# Designing a minibinder against a HicA-like toxin

How do you bind a patch where aromatic rings sit among amides and charged groups? Covering the rings is favorable, but any polar group buried along with them gives up water and needs a new partner. That is the problem this HicA-like toxin poses for a 90-residue helical minibinder.

Target sequence: MTMTSASAVSRALNRAGVITATTGWNRYGVFVHRHVDGAQININGRTDEEAEKMIDRVTSELSAQGYRVNQANARTLIVRKSSRDKR

Starting binder: MSEYEKLIERIFEKAIRAAIKAAPGVSEEEVKKAVKEFFKKNAHLPSPYAVLHSAASNILSKFFGEDIRAKAMDATAKVMEKLMKEYFGQ

This is the structural model for those sequences.
């Protein structure tokens, strides 16, 4: 595959003012991982409220940039490039 | 759950037990119950790093208040790094 979709997603978020990381077990933040046809984003928040707000922000920003974003669980988003044809 | 998914859950159980010891005041029984529920719903995520990171984010935020979460995260991280390298070379 080309430059990884995870790198593209991370840069898209950085342009929106969201600081991202790829690894880190002991920090809060937005973590972008390689995933099939896209990226997996894990969000560590200081509080549930902060994490939920960041999930909403990340989802909104990536959707505005043409990504499909699905929430797999309370702290994880699966991000894929827009489908060629969604109908 | 598959053997792979059970291994990942066991890795997280060891990591979160270290967090409980490092940041006492958290019910081990309630945490164990929550871990089982998390992995029933999420163990199918494709990367061991990603699923364990998701587990840590979910469980630490649920049970470890802001004043103790950093200590719990540090303890979890040390165990995760060790076991991920041991079992997955990561």
């Amino acid at each position: 595959m080309t430059m990884t979709s995870a790198s593209a997603v991370s840069r898209a978020l950085n342009r929106a003012g969201v600081i991202t990381a790829t690894t880190g077990w002991n920090r809060y933040g937005v973590f972008v991982h390689r995933h099939v046809d896209g990226a997996q984003i894990n969000i560590n928040g200081r509080t549930d409220e902060e994490a939920e707000k960041m999930i909403d922000r990340v989802t909104s920003e990536l959707s505005a940039q043409g990504y499909r974003v699905n929430q797999a669980n309370a702290r994880t988003l699966i991000v894929r490039k827009s489908s060629r044809d969604k109908r | 759950m598959s053997e792979y998914e059970k291994l990942i859950e066991r890795i997280f159980e060891k990591a979160i037990r270290a967090a409980i010891k490092a940041a006492p005041g958290v019910s081990e029984e309630e945490v164990k119950k929550a871990v089982k529920e998390f992995f029933k719903k999420n163990a199918h995520l494709p990367s061991p790093y990603a699923v364990l990171h998701s587990a840590a984010s979910n469980i630490l935020s649920k049970f470890f208040g802001e004043d103790i979460r950093a200590k719990a995260m540090d303890a979890t991280a040390k165990v995760m790094e060790k076991l991920m390298k041991e079992y997955f070379g990561q």

Every structure and binding outcome here is computed, not measured. Each trial modifies the running best and is compared with it. Changes are always in the binder, whose third and fourth helices face a target β-sheet and its neighboring loops.

## The sheet and the W25 loop

Trial 1 changes H to Y at position 53. The histidine, on helix 3, packs against target W25, F31 and N42 and hydrogen-bonds to N42 and the G24 backbone. Predicted binding is reduced. The variant has no reliable pose, perhaps because tyrosine is too long to fit here and keep those bonds.

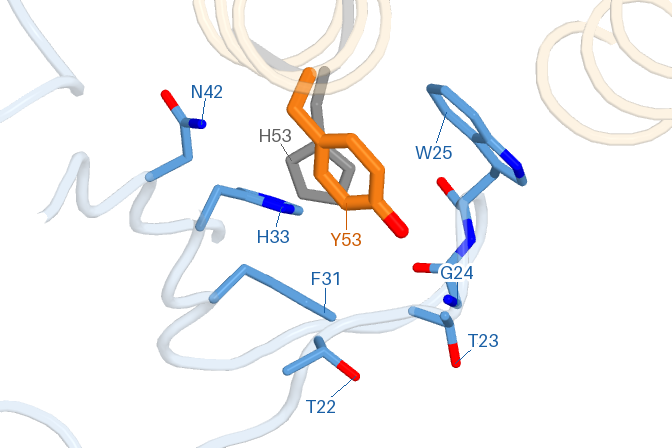
H to Y at position 53 near target G24, W25, F31 and N42, with the old side chain gray, the new one orange and target residues blue. Throughout, dashed lines are the polar contacts of just the one model drawn; the discussion ignores those that don't recur across predictions.

Trial 2 changes M to Y at position 80, where methionine rests on target W25 from helix 4. This is predicted to impair binding severely. No convincing complex emerges, and a rigid ring may be unable to settle where the flexible methionine does.

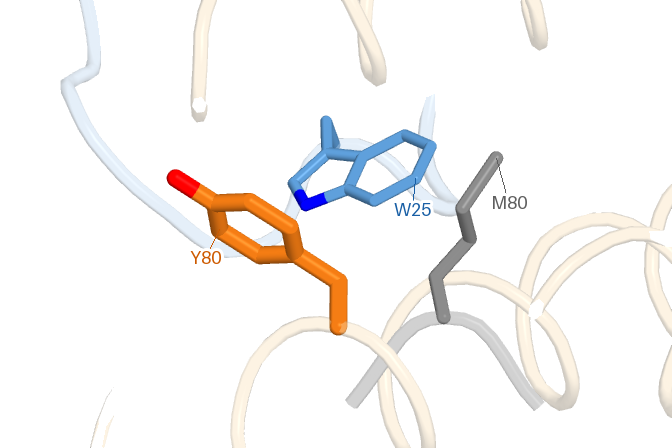
M to Y at position 80, beside target W25.

Trial 3 combines Y to W at position 49 with D to N at position 74. The tyrosine touches target T23, W25 and H33 and bonds to the G24 backbone, while the aspartate bonds to N26. Predicted binding is essentially unchanged. The tryptophan finds no stable contact and the asparagine only grazes N26, though binder H53 shifts to bond with target H33. Neither original side chain seems essential.

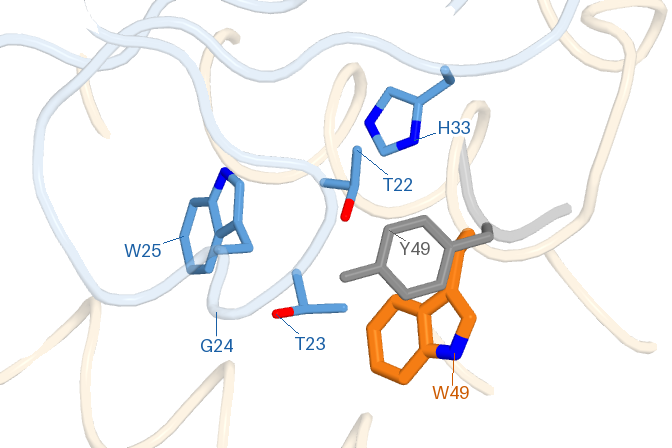
Y to W at position 49, near target T23, G24, W25 and H33.

## The polar rim around N73 and D48

Trial 4 makes two changes, S to Y at position 54 and R to H at position 69. The serine hydrogen-bonds to target N73 and T76, and the arginine to the backbone of G45 and R46. The pair greatly underperforms in silico, with no dependable pose. Tyrosine could crowd the serine's niche, or histidine could fall short of the backbone.

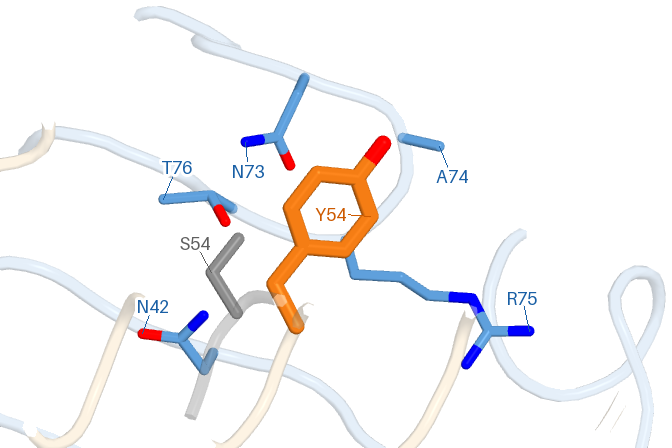
S to Y at position 54, near target N42, N73, R75 and T76.

Trial 5 tries S to D at position 61 and E to R at position 66. The serine brushes target D48 and R75, and the glutamate, in a binder loop, lies against T47. Predicted binding is reduced. The placement becomes uncertain, so it is only a guess that the new charges suit this mixed-charge rim poorly.

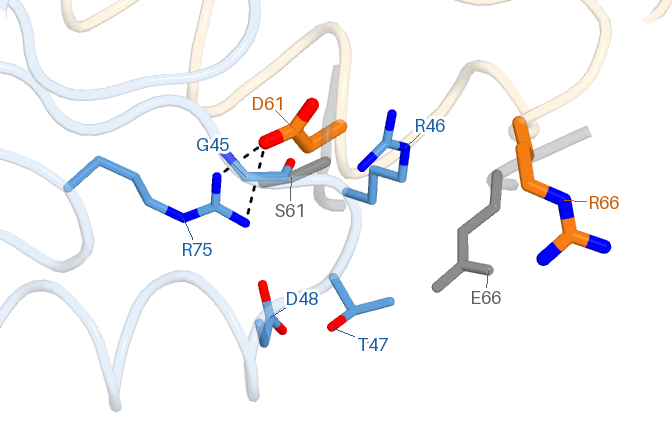
S to D at position 61 and E to R at position 66, near target T47, D48 and R75.

## Helix 3 across the aromatic patch

Trial 6 pairs Y to P at position 49 with E to A at position 81. Both old residues touch target W25, and the tyrosine also reaches T23, G24 and H33. These changes are predicted to diminish binding sharply. No credible pose remains. Proline may disturb helix 3, and alanine offers little to cover W25, but their effects cannot be separated.

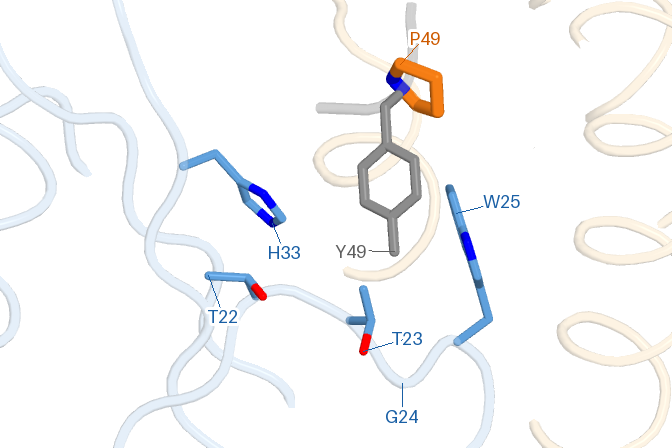
Y to P at position 49, near target T23, G24, W25 and H33.

Trial 7 changes H to W at position 53 and N to E at position 58. The histidine sits among target G24, W25, F31 and N42, and the asparagine bonds to N73 and touches R75. Predicted binding is greatly reduced, and the pose is unresolved. Crowding at 53 would fit the tyrosine result, although the glutamate may contribute.

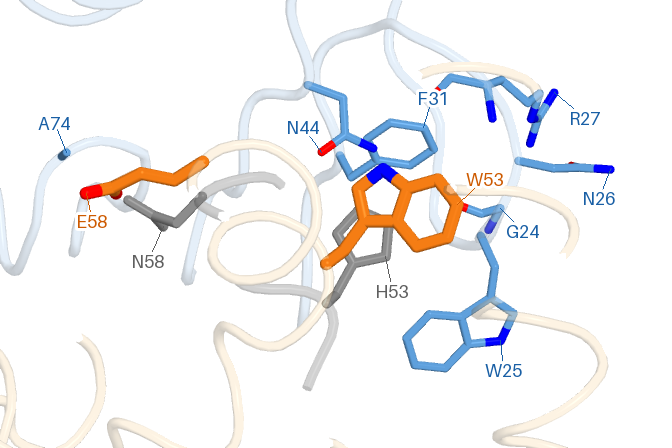
H to W at position 53 and N to E at position 58, laid onto the earlier design's pose near target G24, W25, F31 and N44.

Trial 8 changes only Y to R at position 49, replacing the ring that contacts target T23, G24, W25 and H33. The variant performs about the same in silico. Arginine packs on W25 alone, while binder H53 trades its bonds to target G24 and N42 for bonds to H33 and N44. The gains and losses may cancel.

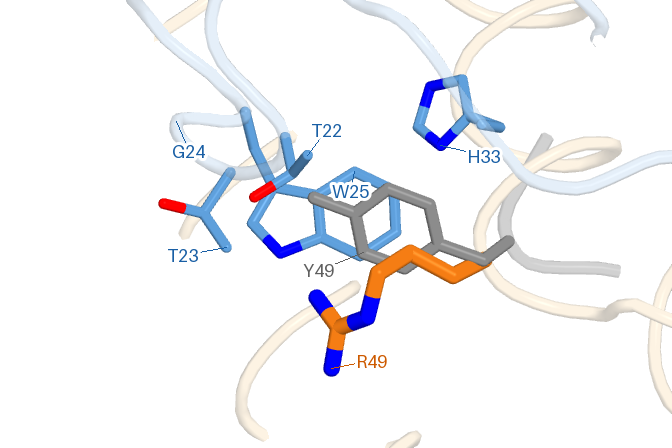
Y to R at position 49, near target T23, W25 and H33.

Trial 9 joins A to D at position 50 with D to N at position 74. The alanine lies against target H33 and bonds through its backbone to Q40, and the aspartate bonds to N26. The combination is predicted to impair binding, and it yields no trustworthy pose. Since the change at 74 was tolerated in trial 3, a charge pressed against the sheet at 50 is the likelier cause.

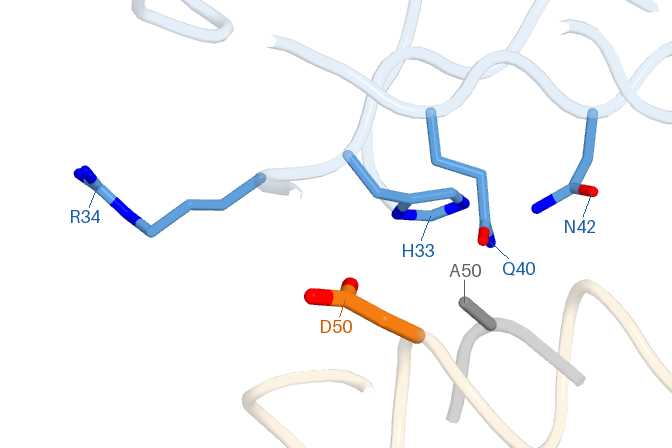
A to D at position 50, near target H33, R34, Q40 and N42.

## Between W25 and the N42 strand

Trial 10 changes A to Q at position 56, a helix 3 site with no steady hold on the target. Predicted binding is improved, and this becomes the running best. Glutamine reaches the target W25 backbone with a hydrogen bond, a plausible source of the gain. Binder H53 also moves from target N42 toward H33 and N44.

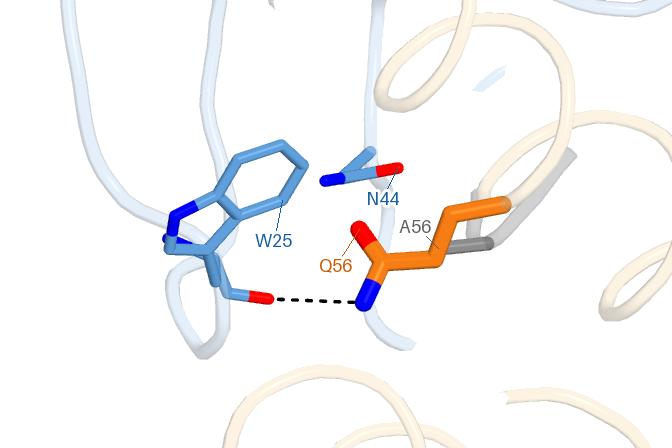
A to Q at position 56, near target W25 and N44.

Trial 11 brings together H to E at position 53 and S to F at position 57. The histidine now packs on target W25, F31 and H33 and bonds to G24, H33 and N44, while the serine touches only R75. The pair is predicted to boost binding, so both changes are kept.

Glutamate bonds to target H33, N42 and the G24 backbone, and phenylalanine spreads over F31, N42, I43, N44 and R75. A polar anchor beside a broad ring appears to suit this surface, though neither change can claim the credit alone. Binder Y49 and Q56 lose their bonds to the target backbone.

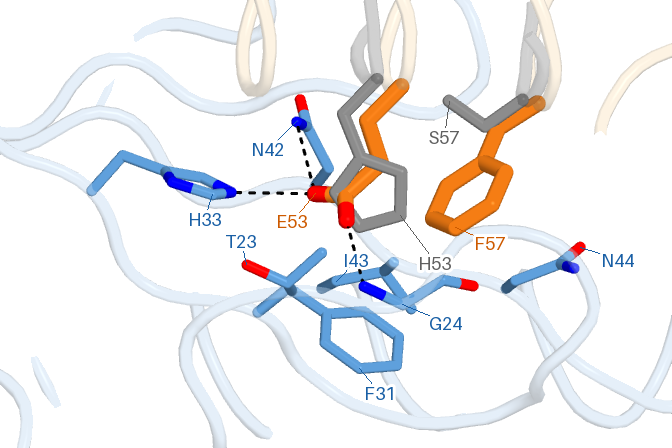
H to E at position 53 and S to F at position 57, near target F31, H33, N42, I43 and N44.

Trial 12 returns to Y to R at position 49, where the tyrosine now touches just target T23 and W25. This outperforms the running best in silico and replaces it. The arginine packs on W25 and bonds to it through its own backbone, while binder E53 and F57 gain packing on target G24. The change was neutral in trial 8, so its value seems to depend on its neighbors, perhaps because tyrosine now has fewer contacts to lose.

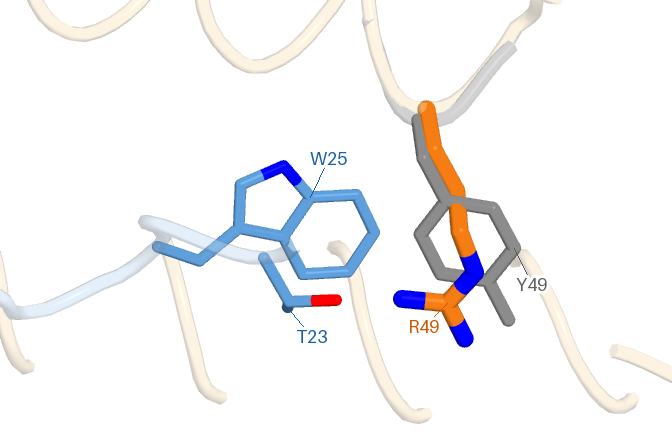
Y to R at position 49, beside target T23 and W25.

## The W25 flank, the sheet and the rim

Trial 13 tests F to L at position 38 and E to W at position 81. The phenylalanine, on helix 2, skims target N73, and the glutamate packs on W25. Predicted binding is about level, and the running best stays. Leucine makes no lasting contact, while tryptophan touches both T23 and W25. The contacts do not explain why this extra coverage brings no net gain.

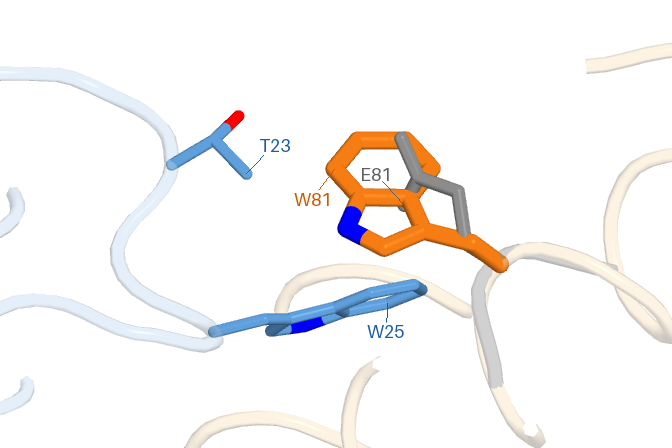
E to W at position 81, beside target T23 and W25.

Trial 14 changes E to A at position 53 and F to L at position 57. The glutamate bonds to target G24, H33 and N42, and the phenylalanine covers G24, F31, N42 through N44, and R75. Predicted binding is reduced drastically. Alanine makes none of those bonds, and leucine loses G24, F31 and I43. Together, these two positions probably form the core of the interface.

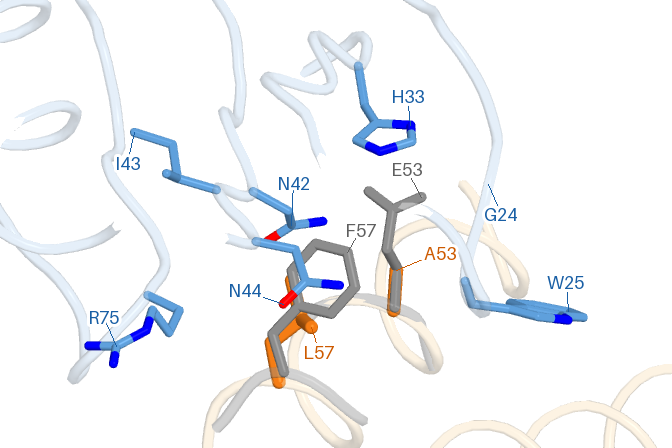
E to A at position 53 and F to L at position 57, near target H33, N42, I43, N44 and R75.

Trial 15 combines N to S at position 42 with S to D at position 61. The binder's asparagine only grazes target N73, as its serine does D48 and R75. The variant underperforms in silico. The new serine has no steady contact, and the aspartate forms a salt bridge with target R75 but also sits close to D48. Repulsion may outweigh the bridge, which would fit trial 5, although neither trial tests this change alone.

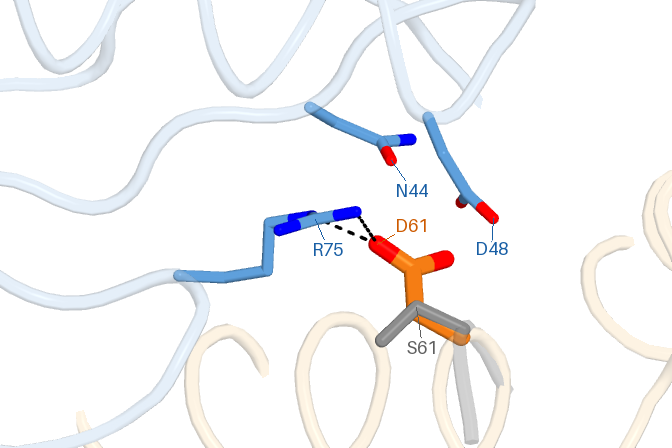
S to D at position 61, near target N44, D48 and R75.

Trial 16 makes E to Q at position 53 and E to D at position 81. The first glutamate bonds to target G24, H33 and N42 and packs on W25 and F31, while the second rests on W25. Predicted binding is improved, and both changes are carried forward.

Glutamine gives up G24 and W25 but keeps the bonds to H33 and N42. Aspartate adds a hydrogen bond to W25, and binder D74 gains a salt bridge with target R27. A neutral amide may be cheaper to bury than a carboxylate, but either change could be responsible.

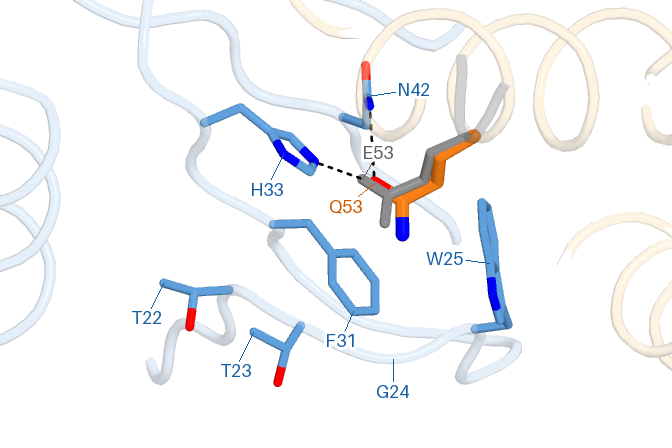
E to Q at position 53, near target G24, W25, F31, H33 and N42.

## What this target wants

The best design comes from trial 16. It carries R49, Q53, Q56, F57 and D81, has a confidently modelled interface, and far outperforms the start in silico.

Final binder: MSEYEKLIERIFEKAIRAAIKAAPGVSEEEVKKAVKEFFKKNAHLPSPRAVLQSAQFNILSKFFGEDIRAKAMDATAKVMDKLMKEYFGQ

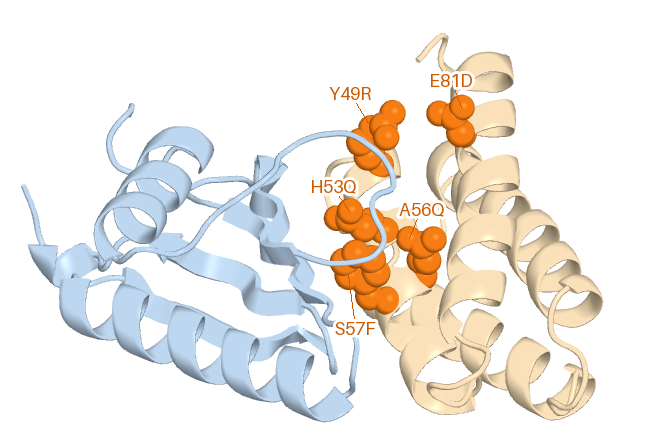
The final complex, with the target pale blue, the binder pale orange and side chains that differ from the start as orange spheres.

The predictions favor a core on helix 3, with a medium-sized polar side chain at 53 bonding to target H33 and N42, and an aromatic ring at 57 lying across the sheet. Small residues at 50 and 54 appear to suit the close approach beside them. Glutamine at 56 helps when introduced, though it has no steady contact in the final model.

Around target W25, the models favor arginine at 49, flexible methionine at 80 and a short hydrogen-bonding residue at 81, supported by binder L52, A77 and M84. At the edges, binder D74 pairs with target R27, and binder R69 with target D48.

The predictions argue against large rings at 53, tyrosine at 80, and shrinking 53 and 57 together. Proline at 49, tyrosine at 54 and aspartate at 50 or 61 also look unfavorable, though each was tested only alongside another change.